# Exploring a nanobody against Enhancer of rudimentary homolog

The target is Enhancer of rudimentary homolog from Cyanidiaceae.

Target sequence: MTHTVLLLQTGASKNTRTYFDYESTPEMVEGVCRLYEQGVRLAQPGQTHIEYDVADLYRFVDQLPDCGVLTYDTEARMYRPHNKQWLKEQCYRHLKAKAK

Starting nanobody, numbered sequentially along the chain: QVQLQESGGGLVQAGGSLRLSCVASGRPVNKYAIVWFRQAPGKERKFVAAIALIFESYAESVKGRFTISRDNAKNTVHLQMNSLKPEDTAVYYCHSEDLRSGPEYWGKGTQVTVSS

In silico complex, binder last:
Amino acid sequence: MTHTVLLLQTGASKNTRTYFDYESTPEMVEGVCRLYEQGVRLAQPGQTHIEYDVADLYRFVDQLPDCGVLTYDTEARMYRPHNKQWLKEQCYRHLKAKAK
Amino acid sequence: QVQLQESGGGLVQAGGSLRLSCVASGRPVNKYAIVWFRQAPGKERKFVAAIALIFESYAESVKGRFTISRDNAKNTVHLQMNSLKPEDTAVYYCHSEDLRSGPEYWGKGTQVTVSS
Repeated sequence: MTHTVLLLQTGASKNTRTYFDYESTPEMVEGVCRLYEQGVRLAQPGQTHIEYDVADLYRFVDQLPDCGVLTYDTEARMYRPHNKQWLKEQCYRHLKAKAK
Repeated sequence: QVQLQESGGGLVQAGGSLRLSCVASGRPVNKYAIVWFRQAPGKERKFVAAIALIFESYAESVKGRFTISRDNAKNTVHLQMNSLKPEDTAVYYCHSEDLRSGPEYWGKGTQVTVSS
């Protein structure tokens, strides 16, 4: 598995930039789901269960002023950058695999 | 190690405004959830407003009157309280939660008193 870094900008100012790192890309995608779930929970007080689909997750990612992903390539010994569209594709595959 | 410090409370007449601040040391406010709660005398602590990532939320009783915001350069979250009412009288607490399942922290609170 490959070390993966999620880069986020959460507001208009560049000082809202932050990151989360994970031991693998599947863990990073699960992490995105958890960040979304916790954000919704805090934004909708009184709810204990959150139901969502890939369209909801796409809207979350699209609402971010900026985001990106770095994945470590052990053969090249470098991190490879990925954009928002790549992240959305990973989220789709992740949620599709968990259906059923 | 993580400390939350509220300020900006005081006495104000109905219809007035106050701006509360919560300074977080040891915890970046843009990476964690910051929540304002209030507790009136003899009552339970109640949710007021929250900010987490791109999310903001408000209790119905304060929507349109209160605004939560972050100043990441000062690692501070603000609660702008406009059109204050006597029922807004309470001790206001700043609360911090880890978005990835970590410890939570509370400030000591700041008193807001709204006179009629």

All structures and binding effects here are computed, and none has been tested experimentally.

## A to M at position 52 and F to W at position 55

Does this variant bind better or worse than the starting design?

Prediction: Better, and it becomes the parent.

Both positions lie in the binder's CDR2 loop. A52 only grazes target L42, while the longer M52 rests against L35, Q38 and L42. W55 keeps the old ring's contacts with target Y36, G39 and F60, trading V40 for L35. Larger nonpolar side chains probably cover this helical surface more fully, though either substitution could be responsible. The gain comes even as binder E97 loses its salt bridge to target R41 and binder R100 leaves target F20.

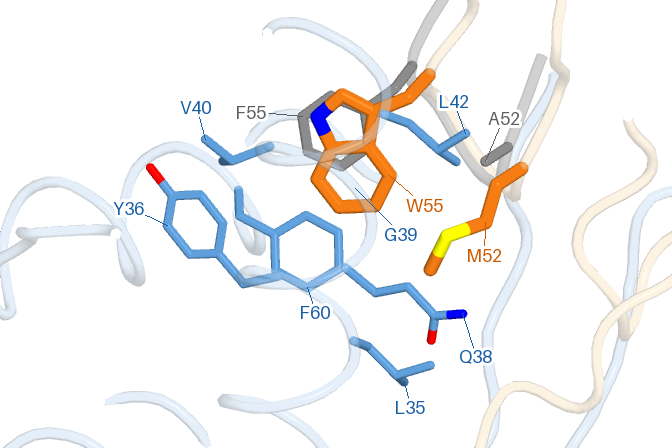
A to M at position 52 and F to W at position 55 near target L35, Y36, Q38, L42 and F60, with old side chains gray, new ones orange and target residues blue. These views use one predicted model apiece and draw its polar contacts as dashes; the text goes by what most predictions agree on, which may be fewer bonds.

## W to H at position 55 and D to A at position 98

Would you expect this pair to help the binder engage the target?

Prediction: No, it should hinder engagement severely.

The variant cannot be placed on the target with confidence. In the parent, W55 lies against target L35, Y36, G39 and F60, whereas D98 in CDR3 just brushes Q38. Putting a smaller, more polar histidine on that hydrophobic patch is the likelier cause, but the pair leaves this unproven.

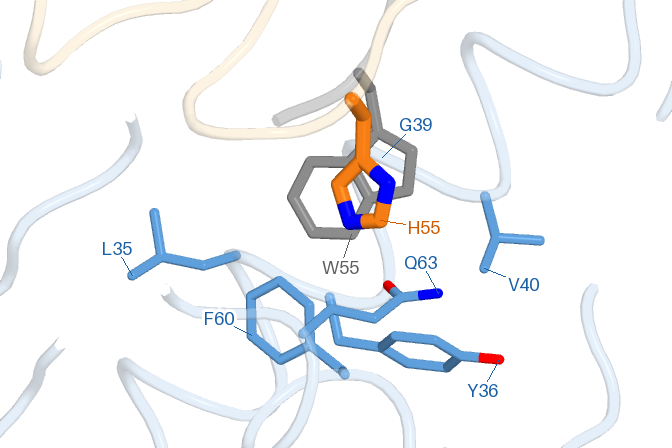
W to H at position 55, with target L35, Y36, G39 and F60.

## N to S at position 30

What effect should this substitution have on binding?

Prediction: It is expected to enhance binding, and S30 is carried forward.

In CDR1, N30 hydrogen bonds to the backbone of target N15 and R17. The shorter serine instead sits against T18 and hydrogen bonds to it, suggesting that a small hydroxyl side chain suits this strand. Elsewhere, binder R100 gains contact with target F20 and Y22, while binder K31 loses F20 and M52 loses L42.

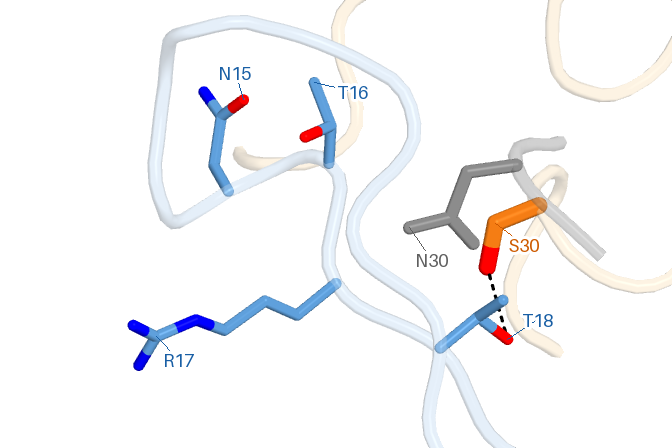
N to S at position 30, beside target N15, R17 and T18.

## Y to Q at position 32 and R to K at position 100

Would these substitutions loosen the binder's hold?

Prediction: No, they should tighten it, and both join the parent.

The contacts offer little explanation. Neither tyrosine nor glutamine at CDR1 position 32 touches the target consistently. In CDR3, K100 does what arginine did, lying against target F20 and Y22 and hydrogen bonding to the D21 backbone. Binder K31 regains target F20, and framework residue N72 loses its packing against target N15.

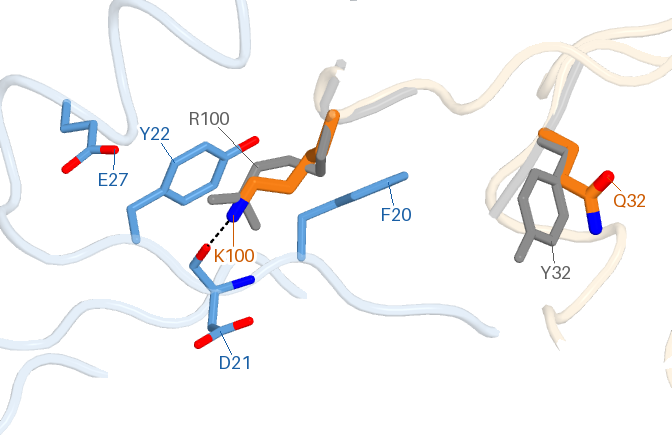
R to K at position 100 and Y to Q at position 32, with target F20, D21 and Y22.

## S to E at position 30 and I to L at position 51

Tighter or looser binding after this pair?

Prediction: Looser, so the parent stays.

E30 still touches target T18 but lacks serine's hydrogen bond to it. In CDR2, isoleucine and leucine at position 51 both merely skim target L42. The missing bond is a plausible cause, although a contribution from L51 cannot be excluded.

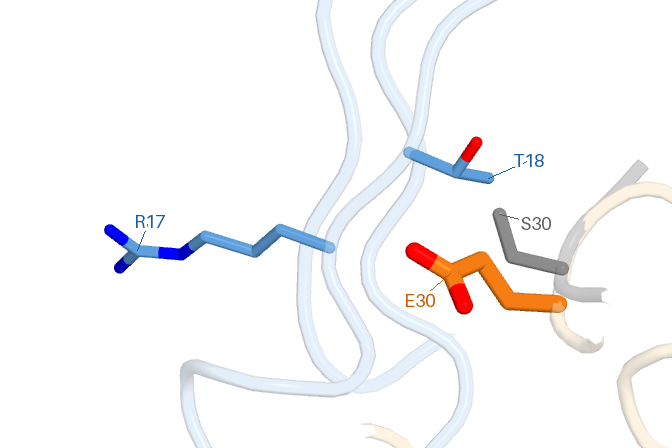
S to E at position 30, next to target R17 and T18.

## K to E at position 31 and I to G at position 54

Do these substitutions make the binder less effective?

Prediction: Yes, far less effective.

Modelling finds no reliable bound arrangement. In the parent, K31 in CDR1 hydrogen bonds to the backbone of target Y19 and leans on Y19 and F20. I54 in CDR2 nestles among target T10, F60 and Q63. One substitution reverses a charge and the other removes a hydrophobic side chain, so either could be damaging.

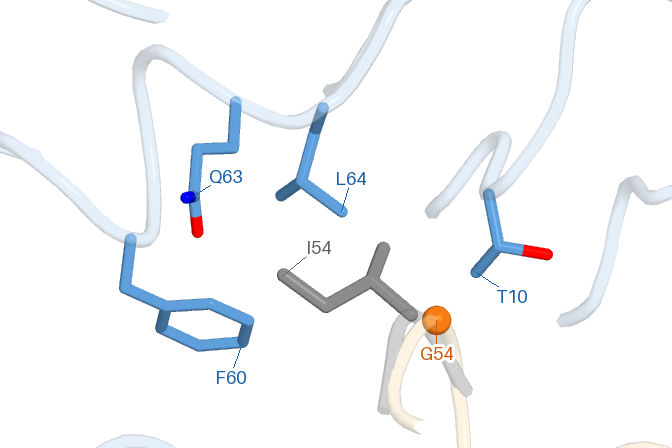
I to G at position 54, with the variant laid onto the parent's pose near target T10, F60, Q63 and L64.

## E to T at position 56

Is this variant a better or worse binder than the parent?

Prediction: Neither; it should bind about the same, and E56 stays.

This CDR2 glutamate has only a glancing contact with target L42, and threonine is similarly marginal against L42 and A43. Binder M52 recovers its L42 contact without evident benefit. Position 56 seems too peripheral for its charge to matter much.

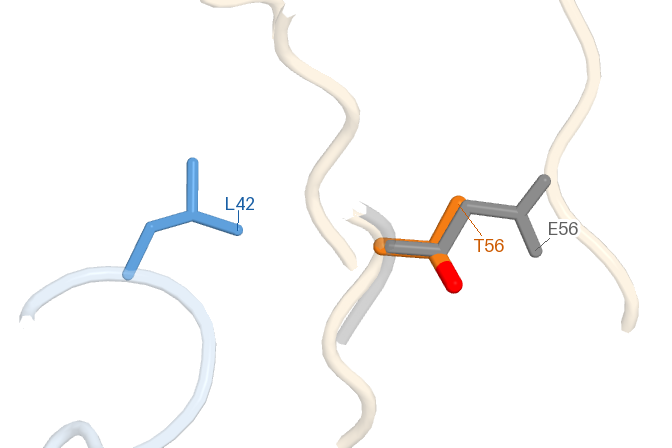
E to T at position 56, near target L42.

## Y to S at position 58

Should this substitution help the binder engage the target?

Prediction: No, engagement looks unaffected, so the parent keeps Y58.

Neither side chain at this CDR2 position makes lasting contact with the target, which probably explains why the ring is dispensable. Neighboring S57 picks up a contact with target A43, to no clear effect.

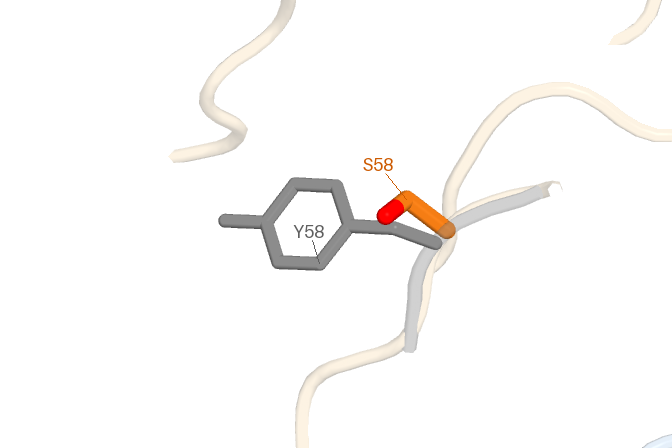
Y to S at position 58, with no target residue close enough to be drawn.

## S to F at position 57

What is the expected effect of this substitution?

Prediction: It should diminish binding greatly.

S57 in CDR2 touches target L42 and hydrogen bonds to its backbone. Phenylalanine spreads across G39, L42 and A43 but has no hydroxyl to offer. Binder M52 also gains target L42, and binder K100 forms a salt bridge with target D21, yet these additions do not compensate. The site appears to favor a small hydrogen bond donor over a broad ring.

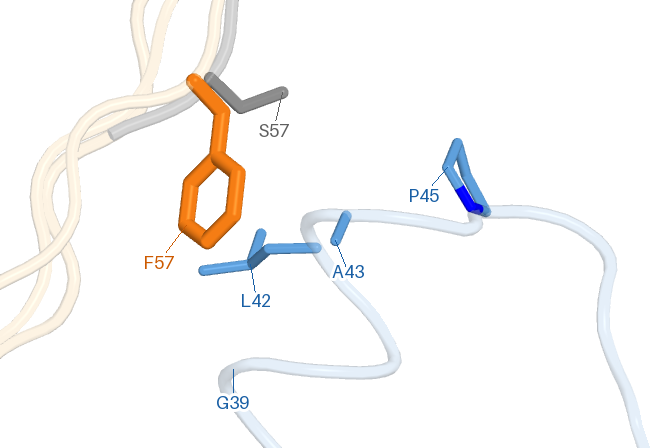
S to F at position 57, against target G39, L42, A43 and P45.

## E to K at position 97

Would this charge reversal loosen the binder's hold?

Prediction: No, it should tighten it, and K97 enters the parent.

E97 in CDR3, already without its original salt bridge, only brushes target Q38. Lysine has no persistent target contact, but nearby binder L99 gains a backbone hydrogen bond to Q38. The benefit may therefore be indirect, arising from how the loop settles.

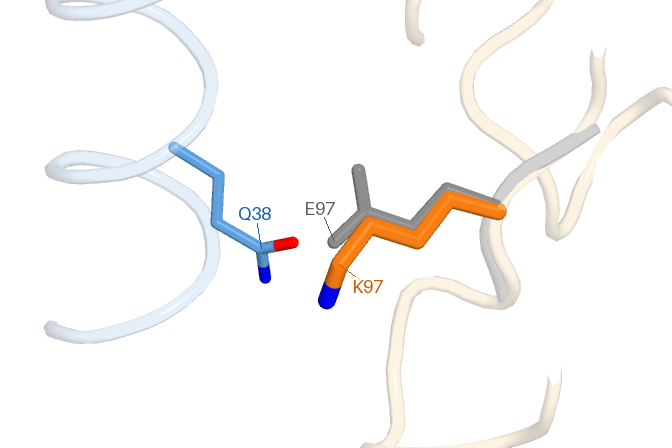
E to K at position 97, near target Q38.

## S to G at position 30 and I to V at position 54

Is binding tighter or looser with these substitutions?

Prediction: Looser, and neither is kept.

G30 gives up the hydrogen bond to target T18 and only skirts T18 and F20. V54, one carbon shorter than isoleucine, keeps target T10 and F60 but loses Q63. Both trims remove an interaction, so the cost cannot be assigned to just one.

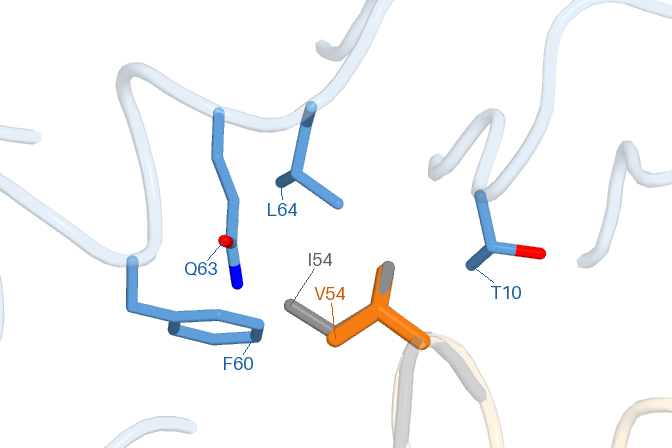
I to V at position 54, among target T10, F60, Q63 and L64.

## I to Y at position 54 and S to D at position 57

Does this pair render the binder less effective?

Prediction: Yes, by a large margin.

Y54 retains isoleucine's contacts, reaches target L64, and adds hydrogen bonds to Q63 and the F60 backbone. D57 still touches target L42 but loses the backbone hydrogen bond, which a charged aspartate cannot donate. Binder M52 loses target L35, while binder K100 gains the D21 salt bridge. The lost bond, displacement by the bulky tyrosine, or both may outweigh the new contacts.

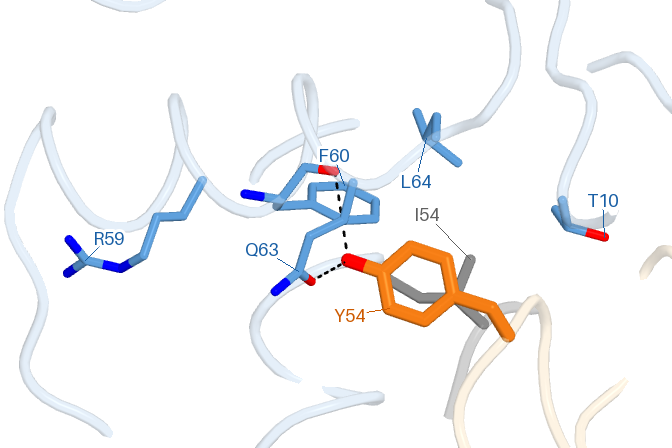
I to Y at position 54, with target T10, F60, Q63 and L64.

## D to E at position 98

Does this variant bind better or worse than the parent?

Prediction: About the same, so D98 remains.

Neither acidic side chain engages the target steadily, and the charge is conserved. Binder K100 gains the salt bridge to target D21 and binder L53 loses contact with target F20, with no apparent net effect.

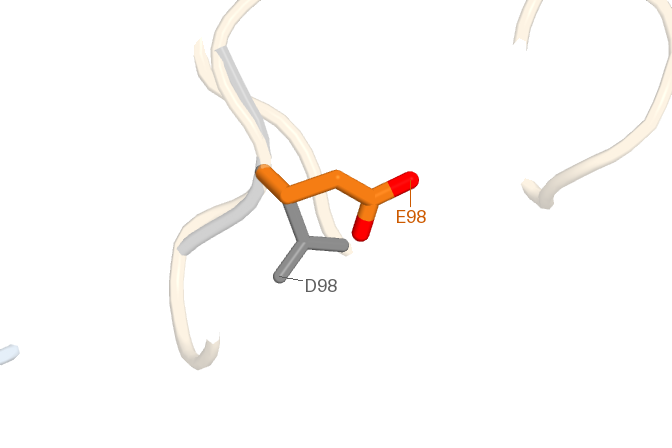
D to E at position 98, with no target residue near enough to be shown.

## I to T at position 54

Would you expect this substitution to help engagement?

Prediction: No, it should hinder it.

Threonine keeps only target T10, losing F60 and Q63. It is branched like isoleucine but shorter and more polar. Because this substitution comes alone, it gives the clearest evidence that position 54 benefits from nonpolar reach toward F60.

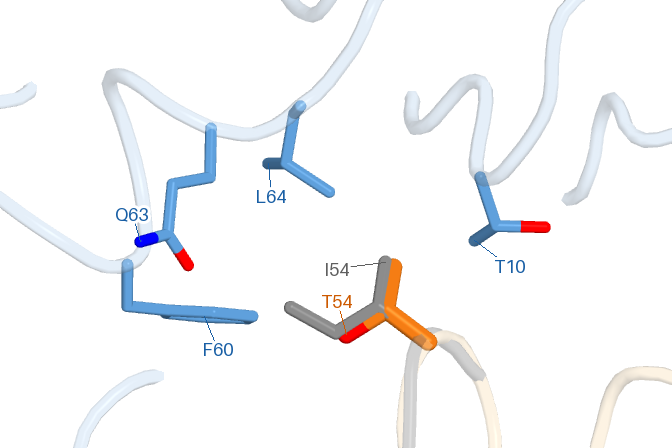
I to T at position 54, facing target T10, F60, Q63 and L64.

## L to Y at position 53 and K to R at position 100

How should these substitutions affect binding?

Prediction: They are expected to diminish it sharply.

No convincing model of the complex emerges. In the parent, L53 in CDR2 fits among target T10, F20 and L35, and K100 contacts F20, D21 and Y22. Arginine made those same contacts in an earlier parent, so crowding by Y53 is the stronger suspect, though it is not tested alone.

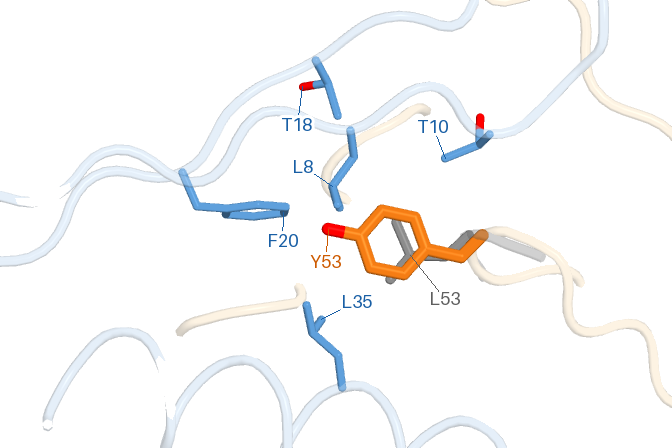
L to Y at position 53, amid target L8, T10, T18, F20 and L35.

## I to M at position 51 and S to Y at position 57

Would this pair loosen the binder's hold?

Prediction: Yes, it should loosen it, and the parent is retained.

M51 loses isoleucine's faint contact with target L42. Y57 rests on L42 and A43, and its hydrogen bond goes to the G39 backbone instead of L42. Binder K100 leaves target F20 while gaining the D21 salt bridge, and binder M52 gains L42. The replacement hydrogen bond might explain why this variant suffers less than the F57 one, but M51 complicates the comparison.

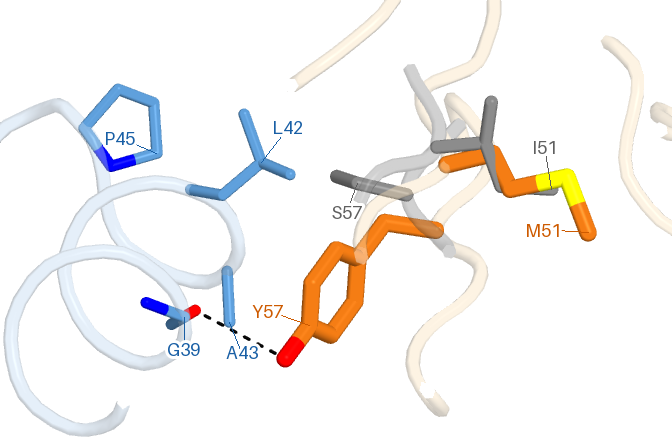
S to Y at position 57 and I to M at position 51, near target G39, L42, A43 and P45.

## What this target wants from a binder

The best design carries S30, Q32, M52, W55, K97 and K100. It is predicted to bind far better than the starting nanobody, with a confidently modelled interface.

Final sequence: QVQLQESGGGLVQAGGSLRLSCVASGRPVSKQAIVWFRQAPGKERKFVAAIMLIWESYAESVKGRFTISRDNAKNTVHLQMNSLKPEDTAVYYCHSKDLKSGPEYWGKGTQVTVSS

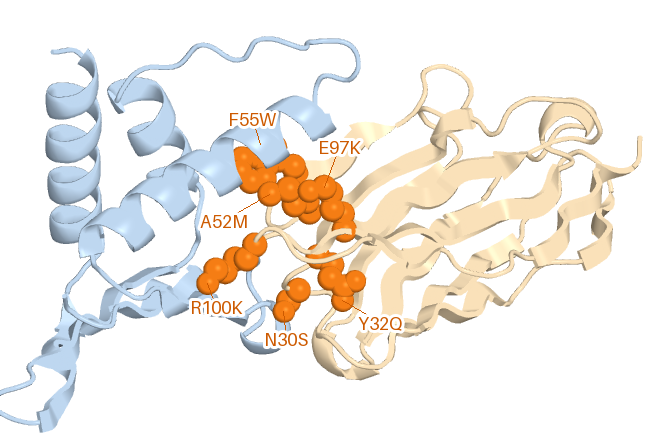
The final complex, with the target pale blue, the binder pale orange and side chains that differ from the start as orange spheres.

The predictions favor a hydrophobic CDR2 at the heart of the interface. Binder M52 and W55, introduced together, cover the target helix from L35 to G39, with W55 also reaching F60. Leucine at 53 and isoleucine at 54 suggest that medium-sized aliphatic side chains suit the surface around target T10, F20 and F60. Binder A50 adds a contact with target L42.

Around this core, the models favor small hydroxyl side chains: S30 bonds to target T18 and S57 to the L42 backbone. Binder K31 and K100 meet the target strand from Y19 to Y22, combining aromatic contacts with hydrogen bonds to its backbone. Binder L99 touches target F20 and L35 and bonds to Q38, while framework R70 and N72 bond to target T10 and N15. Lysine is preferred to glutamate at 97, apparently indirectly, and positions 56, 58 and 98 tolerate the single substitutions tried.

The predictions argue against shrinking I54 or putting a ring at 57. Paired substitutions also counsel caution with H55, Y53, Y54, D57, E31 and replacing S30. Extra contacts are no guarantee of tighter predicted binding, especially when they come at the expense of a serine's hydrogen bond.